Fitting a minibinder to a MORN repeat variant

The chemical problem here is how to hold on to a mixed surface. Our target, a MORN repeat variant from Bacteroidota, presents strands on which greasy side chains lie among asparagines, a threonine and a glutamate. A binder has to cover the hydrophobic parts while leaving the polar groups with partners. Every structure and outcome you will meet is computed, and none is measured.

Here is the target: MKSTLNIITLFILFSCKTSKVNMELTKINTKVEHFQNGNVKNVVNTDSLSGLRIGFWNEFYENGQLKESGNYKLDSYKQCCVTGLCYEFYSYKFGEWIYYHQNGKTKAKGTYKIGKKNRDTSCENGAEINFGFVTVKWKFYDEENNERHPNARDVTEIEKSSYITEWDLIKK

And here is our starting minibinder, 74 residues long: MDIKEQVNRIPPEPEAVVMLAASMSIINGRPFDEVLKEAVELAKQAVKDSKDLSEKDKKKFIKALDKIEKSVDQ

This is the structural model for those sequences.
């Protein structure tokens, strides 16, 4: 297959508006991970510098059915390093997301409301990060496609999954 | 997976269209160049129909998409 997406180099003048961070344009890698049975586990775009997810994300159940789909945005937060302030990357879910049951029917869908949350860091006061919140506009469904009210665990799971840090990549 | 549906969910940024096309090429088993051209055309139509973007921003986005499509043909 000659459609190798080893390196797609985009010169993104809009990213230069981040005045606090002198970020160079990053290269984006598209890769596929597989389950042991050979079925696709996820199709992911990653920022080559951080290895974090960016843009379109698709994850599948082992049976081949789509599990979740949506988009990630890359950002950074400050850390306290020996040499002074430094920055660490993270990505967060934004926009419309769809989650599915193993039978292919919709489990949950909605648009994350992006707010702020404090994260513990090496700095005494931590750092503020973007965080995706579930709103009343989110729709939840059972395995028979009947709309239902989410419980607190449903909401917590979706919100906890809404961001990932470089540390989370190492732990996983 | 339906490319048109997914194009309506991405931000109006040229790199988002490229990342969508890359993923959809893999998921649907289609050549990247073919999927990218389709995604670009769908994104242009979605932007033309947008009520949230200024005409200046629409024109800028469409121009960026044309450039990306041309660079892949090289």
């Amino acid at each position: 297959m000659k459609s190798t997406l080893n390196i797609i180099t985009l010169f993104i003048l809009f990213s230069c508006k981040t005045s606090k961070v002198n970020m160079e344009l990053t290269k984006i890698n598209t890769k596929v991970e597989h389950f042991q049975n050979g079925n696709v586990k996820n199709v992911v775009n990653t920022d080559s510098l951080s290895g974090l997810r960016i843009g379109f994300w698709n994850e599948f159940y082992e049976n081949g059915q789509l599990k979740e789909s949506g988009n990630y945005k890359l950002d950074s937060y400050k850390q306290c390093c020996v040499t002074g302030l430094c920055y660490e990357f993270y990505s967060y879910k934004f926009g419309e997301w769809i989650y599915y049951h193993q039978n292919g029917k919709t489990k949950a869908k909605g648009t994350y409301k992006i707010g702020k949350k404090n994260r513990d860091t090496s700095c005494e006061n931590g750092a503020e990060i973007n965080f995706g919140f579930v709103t009343v506009k989110w729709k939840f469904y059972d395995e028979e496609n009947n709309e239902r009210h989410p419980n607190a665990r449903d909401v917590t799971e979706i919100e906890k999954s809404s961001y990932i840090t470089e540390w989370d990549l190492i732990k996983k | 997976m339906d490319i048109k549906e997914q194009v309506n969910r991405i931000p109006p940024e040229p790199e988002a269209v490229v990342m969508l096309a890359a993923s959809m090429s893999i998921i649907n088993g289609r050549p990247f160049d073919e999927v990218l051209k389709e995604a670009v055309e769908l994104a242009k139509q979605a932007v033309k129909d947008s009520k949230d973007l200024s005409e200046k921003d629409k024109k800028k986005f469409i121009k960026a998409l044309d450039k990306i499509e041309k660079s892949v043909d090289q």

At the outset, the binder's first helix lies across the target's strands, and its N-terminal loop reaches the target's F56, F94, E96 and I98. We build each mutant on the best design so far, which I call the baseline, and compare it with that design.

1. The I27A mutant is predicted to bind the target far worse. Binder I27, on the first helix, rests against the target's V43, N58 and F60, and with alanine the complex can no longer be placed reliably. Presumably a lone methyl group cannot fill the space that isoleucine occupies. We keep the starting design.

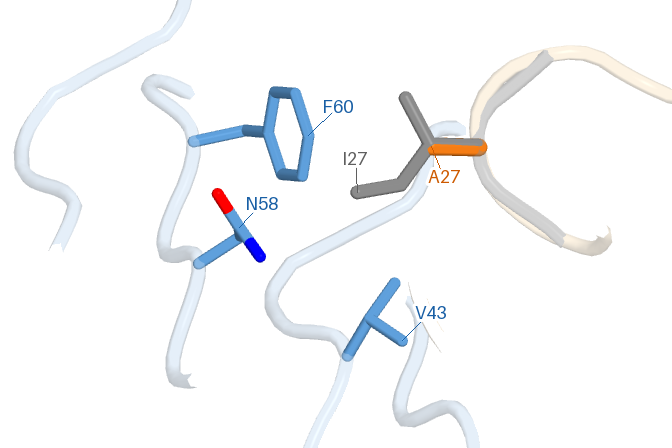
I27A is laid onto the earlier pose beside target V43, N58 and F60, with the old side chain gray, the new one orange and target residues blue. Only one of the repeated predictions is pictured each time, with dashes for its possible hydrogen bonds; the discussion ignores those that don't recur across predictions.

2. R9H on the target: a large predicted impairment. R9, in the binder's N-terminal loop, lies against the target's E96 and I98 and forms a salt bridge with E96. Histidine is shorter and mostly neutral, so it may fail to replace that pairing, though the mutant yields no trustworthy arrangement to inspect. The baseline stands.

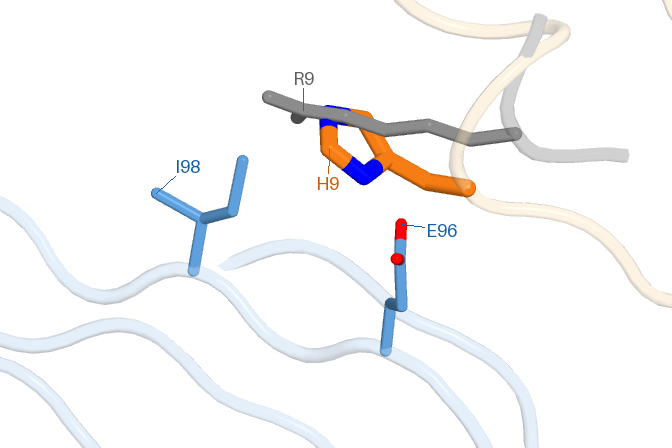
R9H is shown with target E96 and I98.

3. The short version for P11D, L20E and I27M together: much worse expected binding. Binder P11, in the loop, touches target F94; on the helix, L20 meets target F56 and I27 meets V43, N58 and F60. No dependable binding geometry emerges for the mutant. Putting carboxylates against aromatic rings is plausibly costly, but we cannot divide the blame, and we discard all three mutations.

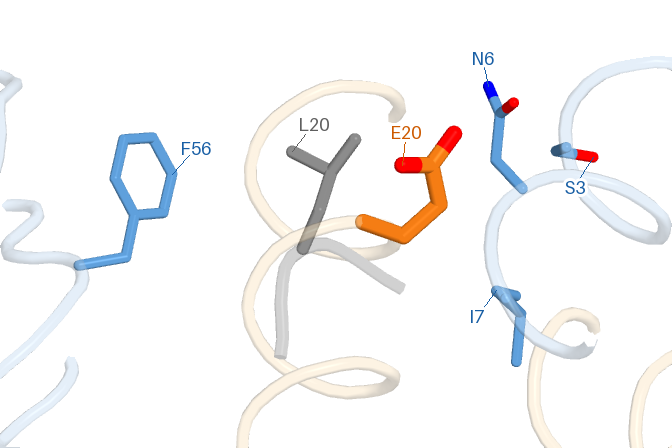
L20E is shown with target F56, S3, N6 and I7.

4. We change the binder by S23V, and what follows is a steep fall in predicted binding. S23, on the first helix, hydrogen-bonds to target N45 and touches F56. With valine, the binder's placement becomes uncertain. I infer that this spot suits a small polar residue, since valine removes the hydroxyl and adds branched bulk. Serine stays.

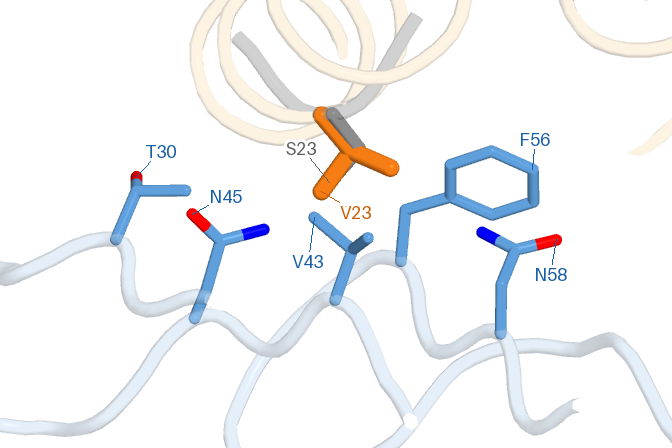
S23V is shown among target T30, V43, N45, F56 and N58.

5. The I27V mutant's affinity is estimated to be far below the baseline's. Valine is just one carbon short of isoleucine, yet the fit against target V43, N58 and F60 gives way to an unresolved complex. Taken with alanine, this suggests that the patch needs isoleucine's full reach, so we retain it.

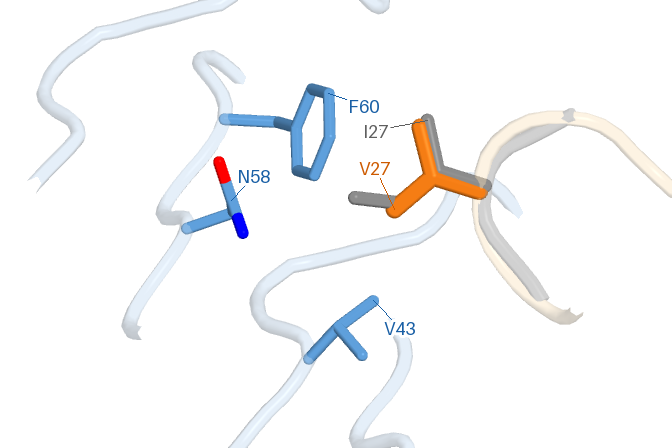
I27V is laid onto the earlier pose beside target V43, N58 and F60.

6. The Q6K mutant binds much more weakly, according to the prediction. Q6, in the binder's loop, leans on target F56, and the lysine version finds no convincing position on the target. A new charge beside that ring may be unwelcome, but the contacts do not establish a cause. We still have our starting baseline.

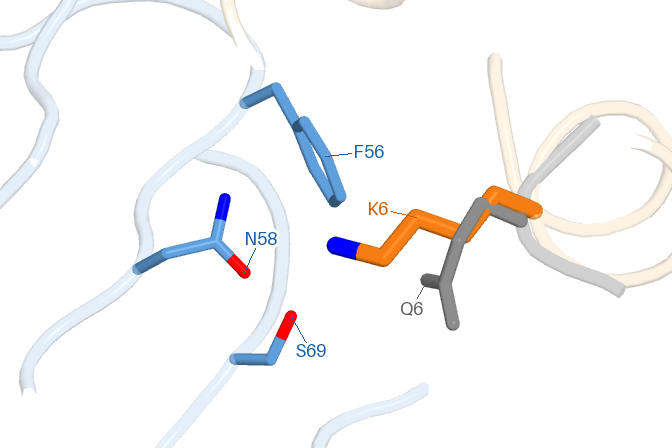
Q6K is laid onto the earlier pose near target F56, N58 and S69.

7. R9Y on the target: a predicted wash. The binder adopts a different pose, in which Y9 gives up arginine's contacts with target E96 and I98 and lies against G55, N71 and F94. Its backbone also hydrogen-bonds to the backbone of target F56. So the salt bridge is not indispensable: tyrosine apparently compensates in a way that histidine does not. With no gain, we keep R9.

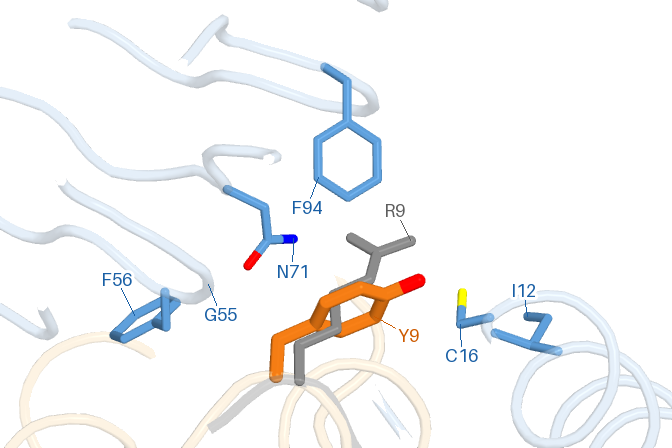
R9Y is shown with target G55, F56, N71 and F94, the old binder laid onto the new pose.

8. The short version for Q6N, M19G and L20F: far better predicted binding. Binder M19 had covered target I28, N45, I54 and G55; in the shifted pose, G19 makes a backbone hydrogen bond to N45. F20 takes over leucine's contact with target F56, which N6 now only grazes. Elsewhere, binder R9 gains a backbone hydrogen bond with target N71, and binder E15 settles against target I28. Perhaps glycine lets the helix approach more closely while phenylalanine offers a broad aromatic face, but no mutation is tested alone. All three enter the new baseline.

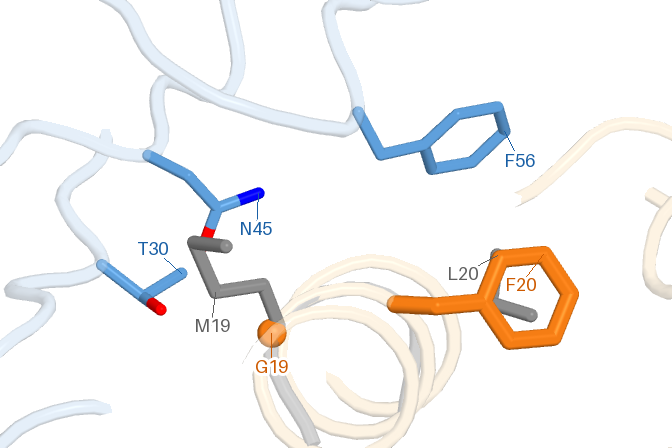
M19G and L20F are shown with target T30, N45 and F56, the old binder laid onto the new pose.

9. Now the binder receives A16L, and the computed result is enhanced binding. A16, early in the first helix, only brushes target I28, whereas leucine reaches I28, I54 and G55. Notice that M19 used to cover these residues, so leucine seems to refill a vacated hydrophobic patch. As the pose adjusts, binder N8 gains a hydrogen bond to target E96, while R9 loses hydrogen bonds to the backbone of target S69 and E96. We carry L16 forward.

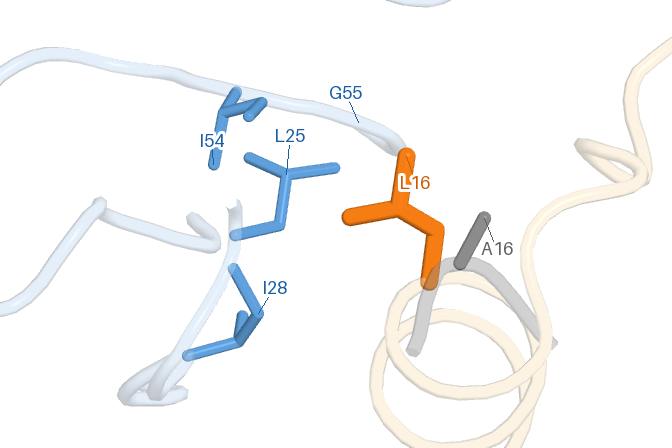
A16L is shown with target L25, I28, I54 and G55.

10. With E13Y, E15D and F20A, affinity is estimated to be lower than the baseline's. Binder position 13, in the loop, has no lasting target contact as either residue. D15 rests on target T26 and I28, where E15 only skimmed L25 and I28, and A20 still touches target F56. The pose moves, and among other rearrangements binder N8 loses its hydrogen bond to target E96, and L16 its contact with target G55. Shrinking F20 could matter, but it is not isolated. We keep none of these.

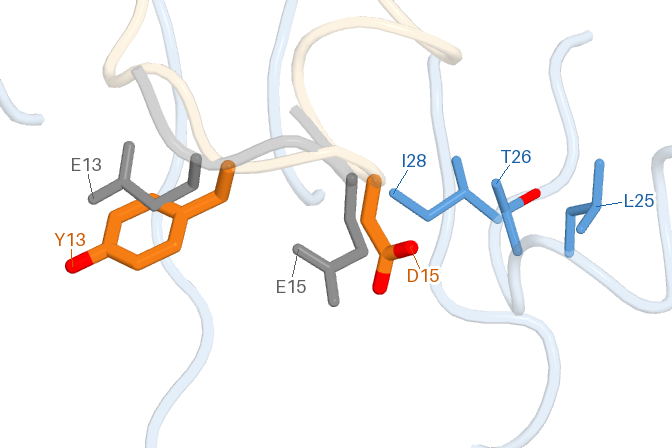
E15D and E13Y are shown with target L25, T26 and I28, the old binder laid onto the new pose.

11. The mutant combining R9K, L16E and S23A is modelled as binding far worse. K9 keeps the contact with target F56 and the backbone hydrogen bond with N71, but trades I98 and the E96 salt bridge for a contact with S69. E16 brings a charge against target I28 and I54 and no longer reaches G55. A23 still touches target F56 but loses the hydrogen bond to N45. Any of these could contribute, and the baseline is unchanged.

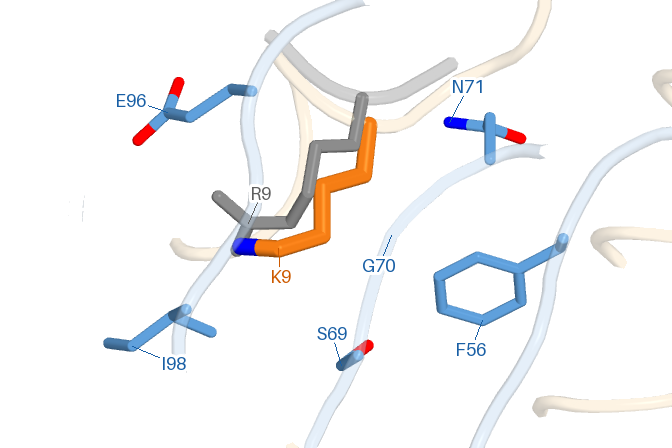
R9K is shown with target F56, S69, N71, E96 and I98, the old binder laid onto the new pose.

12. E13D on the target: a predicted impairment. Binder E13 has no persistent partner on the target. In a shifted pose, D13 touches the target's own M1, and binder N8 comes to rest against target E96. These added contacts do not explain the decline, and we stay with glutamate.

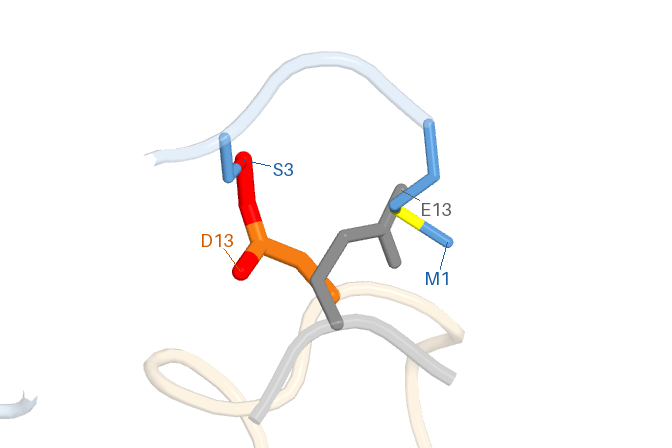
E13D is shown near target M1 and S3, the old binder laid onto the new pose.

13. The short version for A22S: essentially no change in expected binding. Binder A22, on the first helix, sits against target T30. Serine preserves that contact and adds a hydrogen bond to it, with some movement of the pose. The bond may merely repay the cost of taking a hydroxyl out of water. Alanine remains in the baseline.

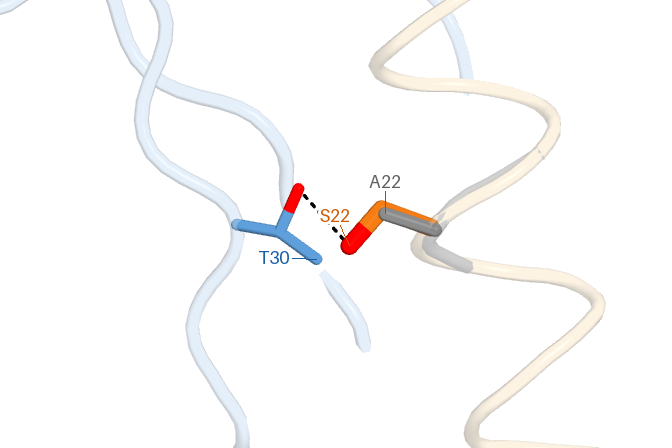
A22S is shown with target T30, the old binder laid onto the new pose.

14. We alter the binder by L16D, M24L and S25A, and predicted binding drops sharply. D16 hardly reaches target I28 and I54, and leucine's contact with G55 is gone. L24 meets target F56 as methionine did, while binder position 25 stays clear of the target. New contacts from binder N8 and P12, to target E96 and F94 respectively, evidently do not compensate. I suspect the carboxylate at 16, as in mutant 11, though both cases involve other mutations. The baseline holds.

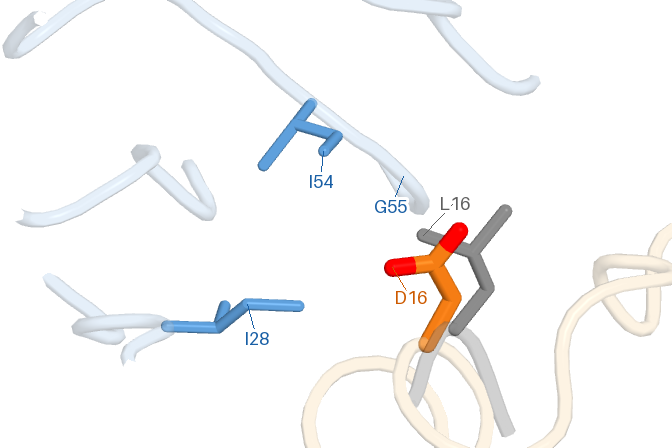
L16D is shown with target I28, I54 and G55, the old binder laid onto the new pose.

15. The A46V mutant's affinity is estimated to be higher than the baseline's. Position 46 is on the binder's second helix, and neither residue there makes sustained contact with the target. Yet the pose shifts: binder V18 and I68 now meet target L25, and binder F32 meets target F14. The effect looks indirect, perhaps through how the binder's helices sit together. We adopt V46.

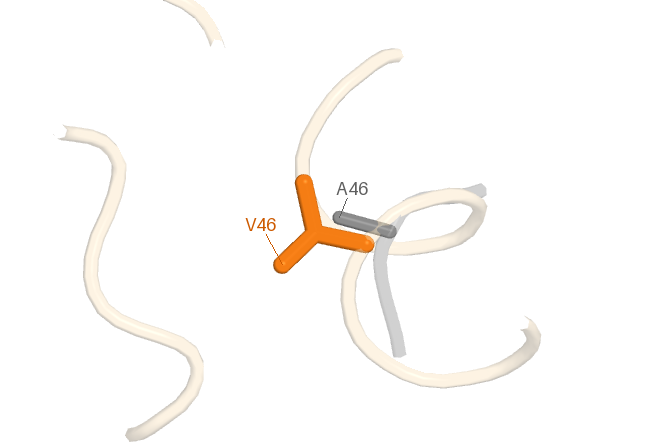
A46V is shown with the old binder laid onto the new pose, and no target residue is close enough to be drawn.

That mutant is our best design overall, carrying Q6N, A16L, M19G, L20F and A46V. It is predicted to bind far better than the start, and its interface is modelled with confidence.

Here is its sequence: MDIKENVNRIPPEPELVVGFAASMSIINGRPFDEVLKEAVELAKQVVKDSKDLSEKDKKKFIKALDKIEKSVDQ

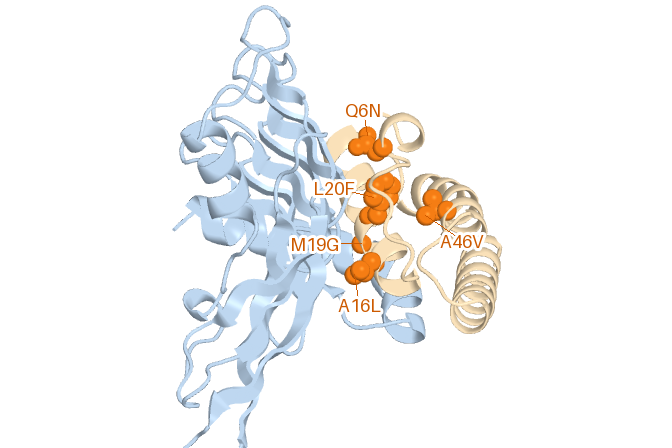
The final complex has the target in pale blue, the binder in pale orange and the side chains that differ from the start as orange spheres.

So what does this target want? The predictions favor a helix with well-fitted hydrophobic side chains: leucine at binder position 16 over target I28, I54 and G55, and isoleucine at 27 against V43, N58 and F60. Alongside, binder I26 covers target V32 and V43, and F20 and M24 meet target F56. Between these, the predictions favor small residues, with G19 and S23 hydrogen-bonding to target N45 and either alanine or serine at 22. Remember that G19 and F20 earn their support only jointly with N6.

In the binder's loop, the favored design pairs R9 and N8 with target E96, although tyrosine at 9 is comparable in another pose. Valine at 46 seems to help from outside the interface. The predictions argue against shortening I27, and against valine at 23, histidine at 9, lysine at 6 and aspartate at 13. More tentatively, since the evidence comes from combined mutations, they favor keeping carboxylates away from binder positions 11, 16 and 20.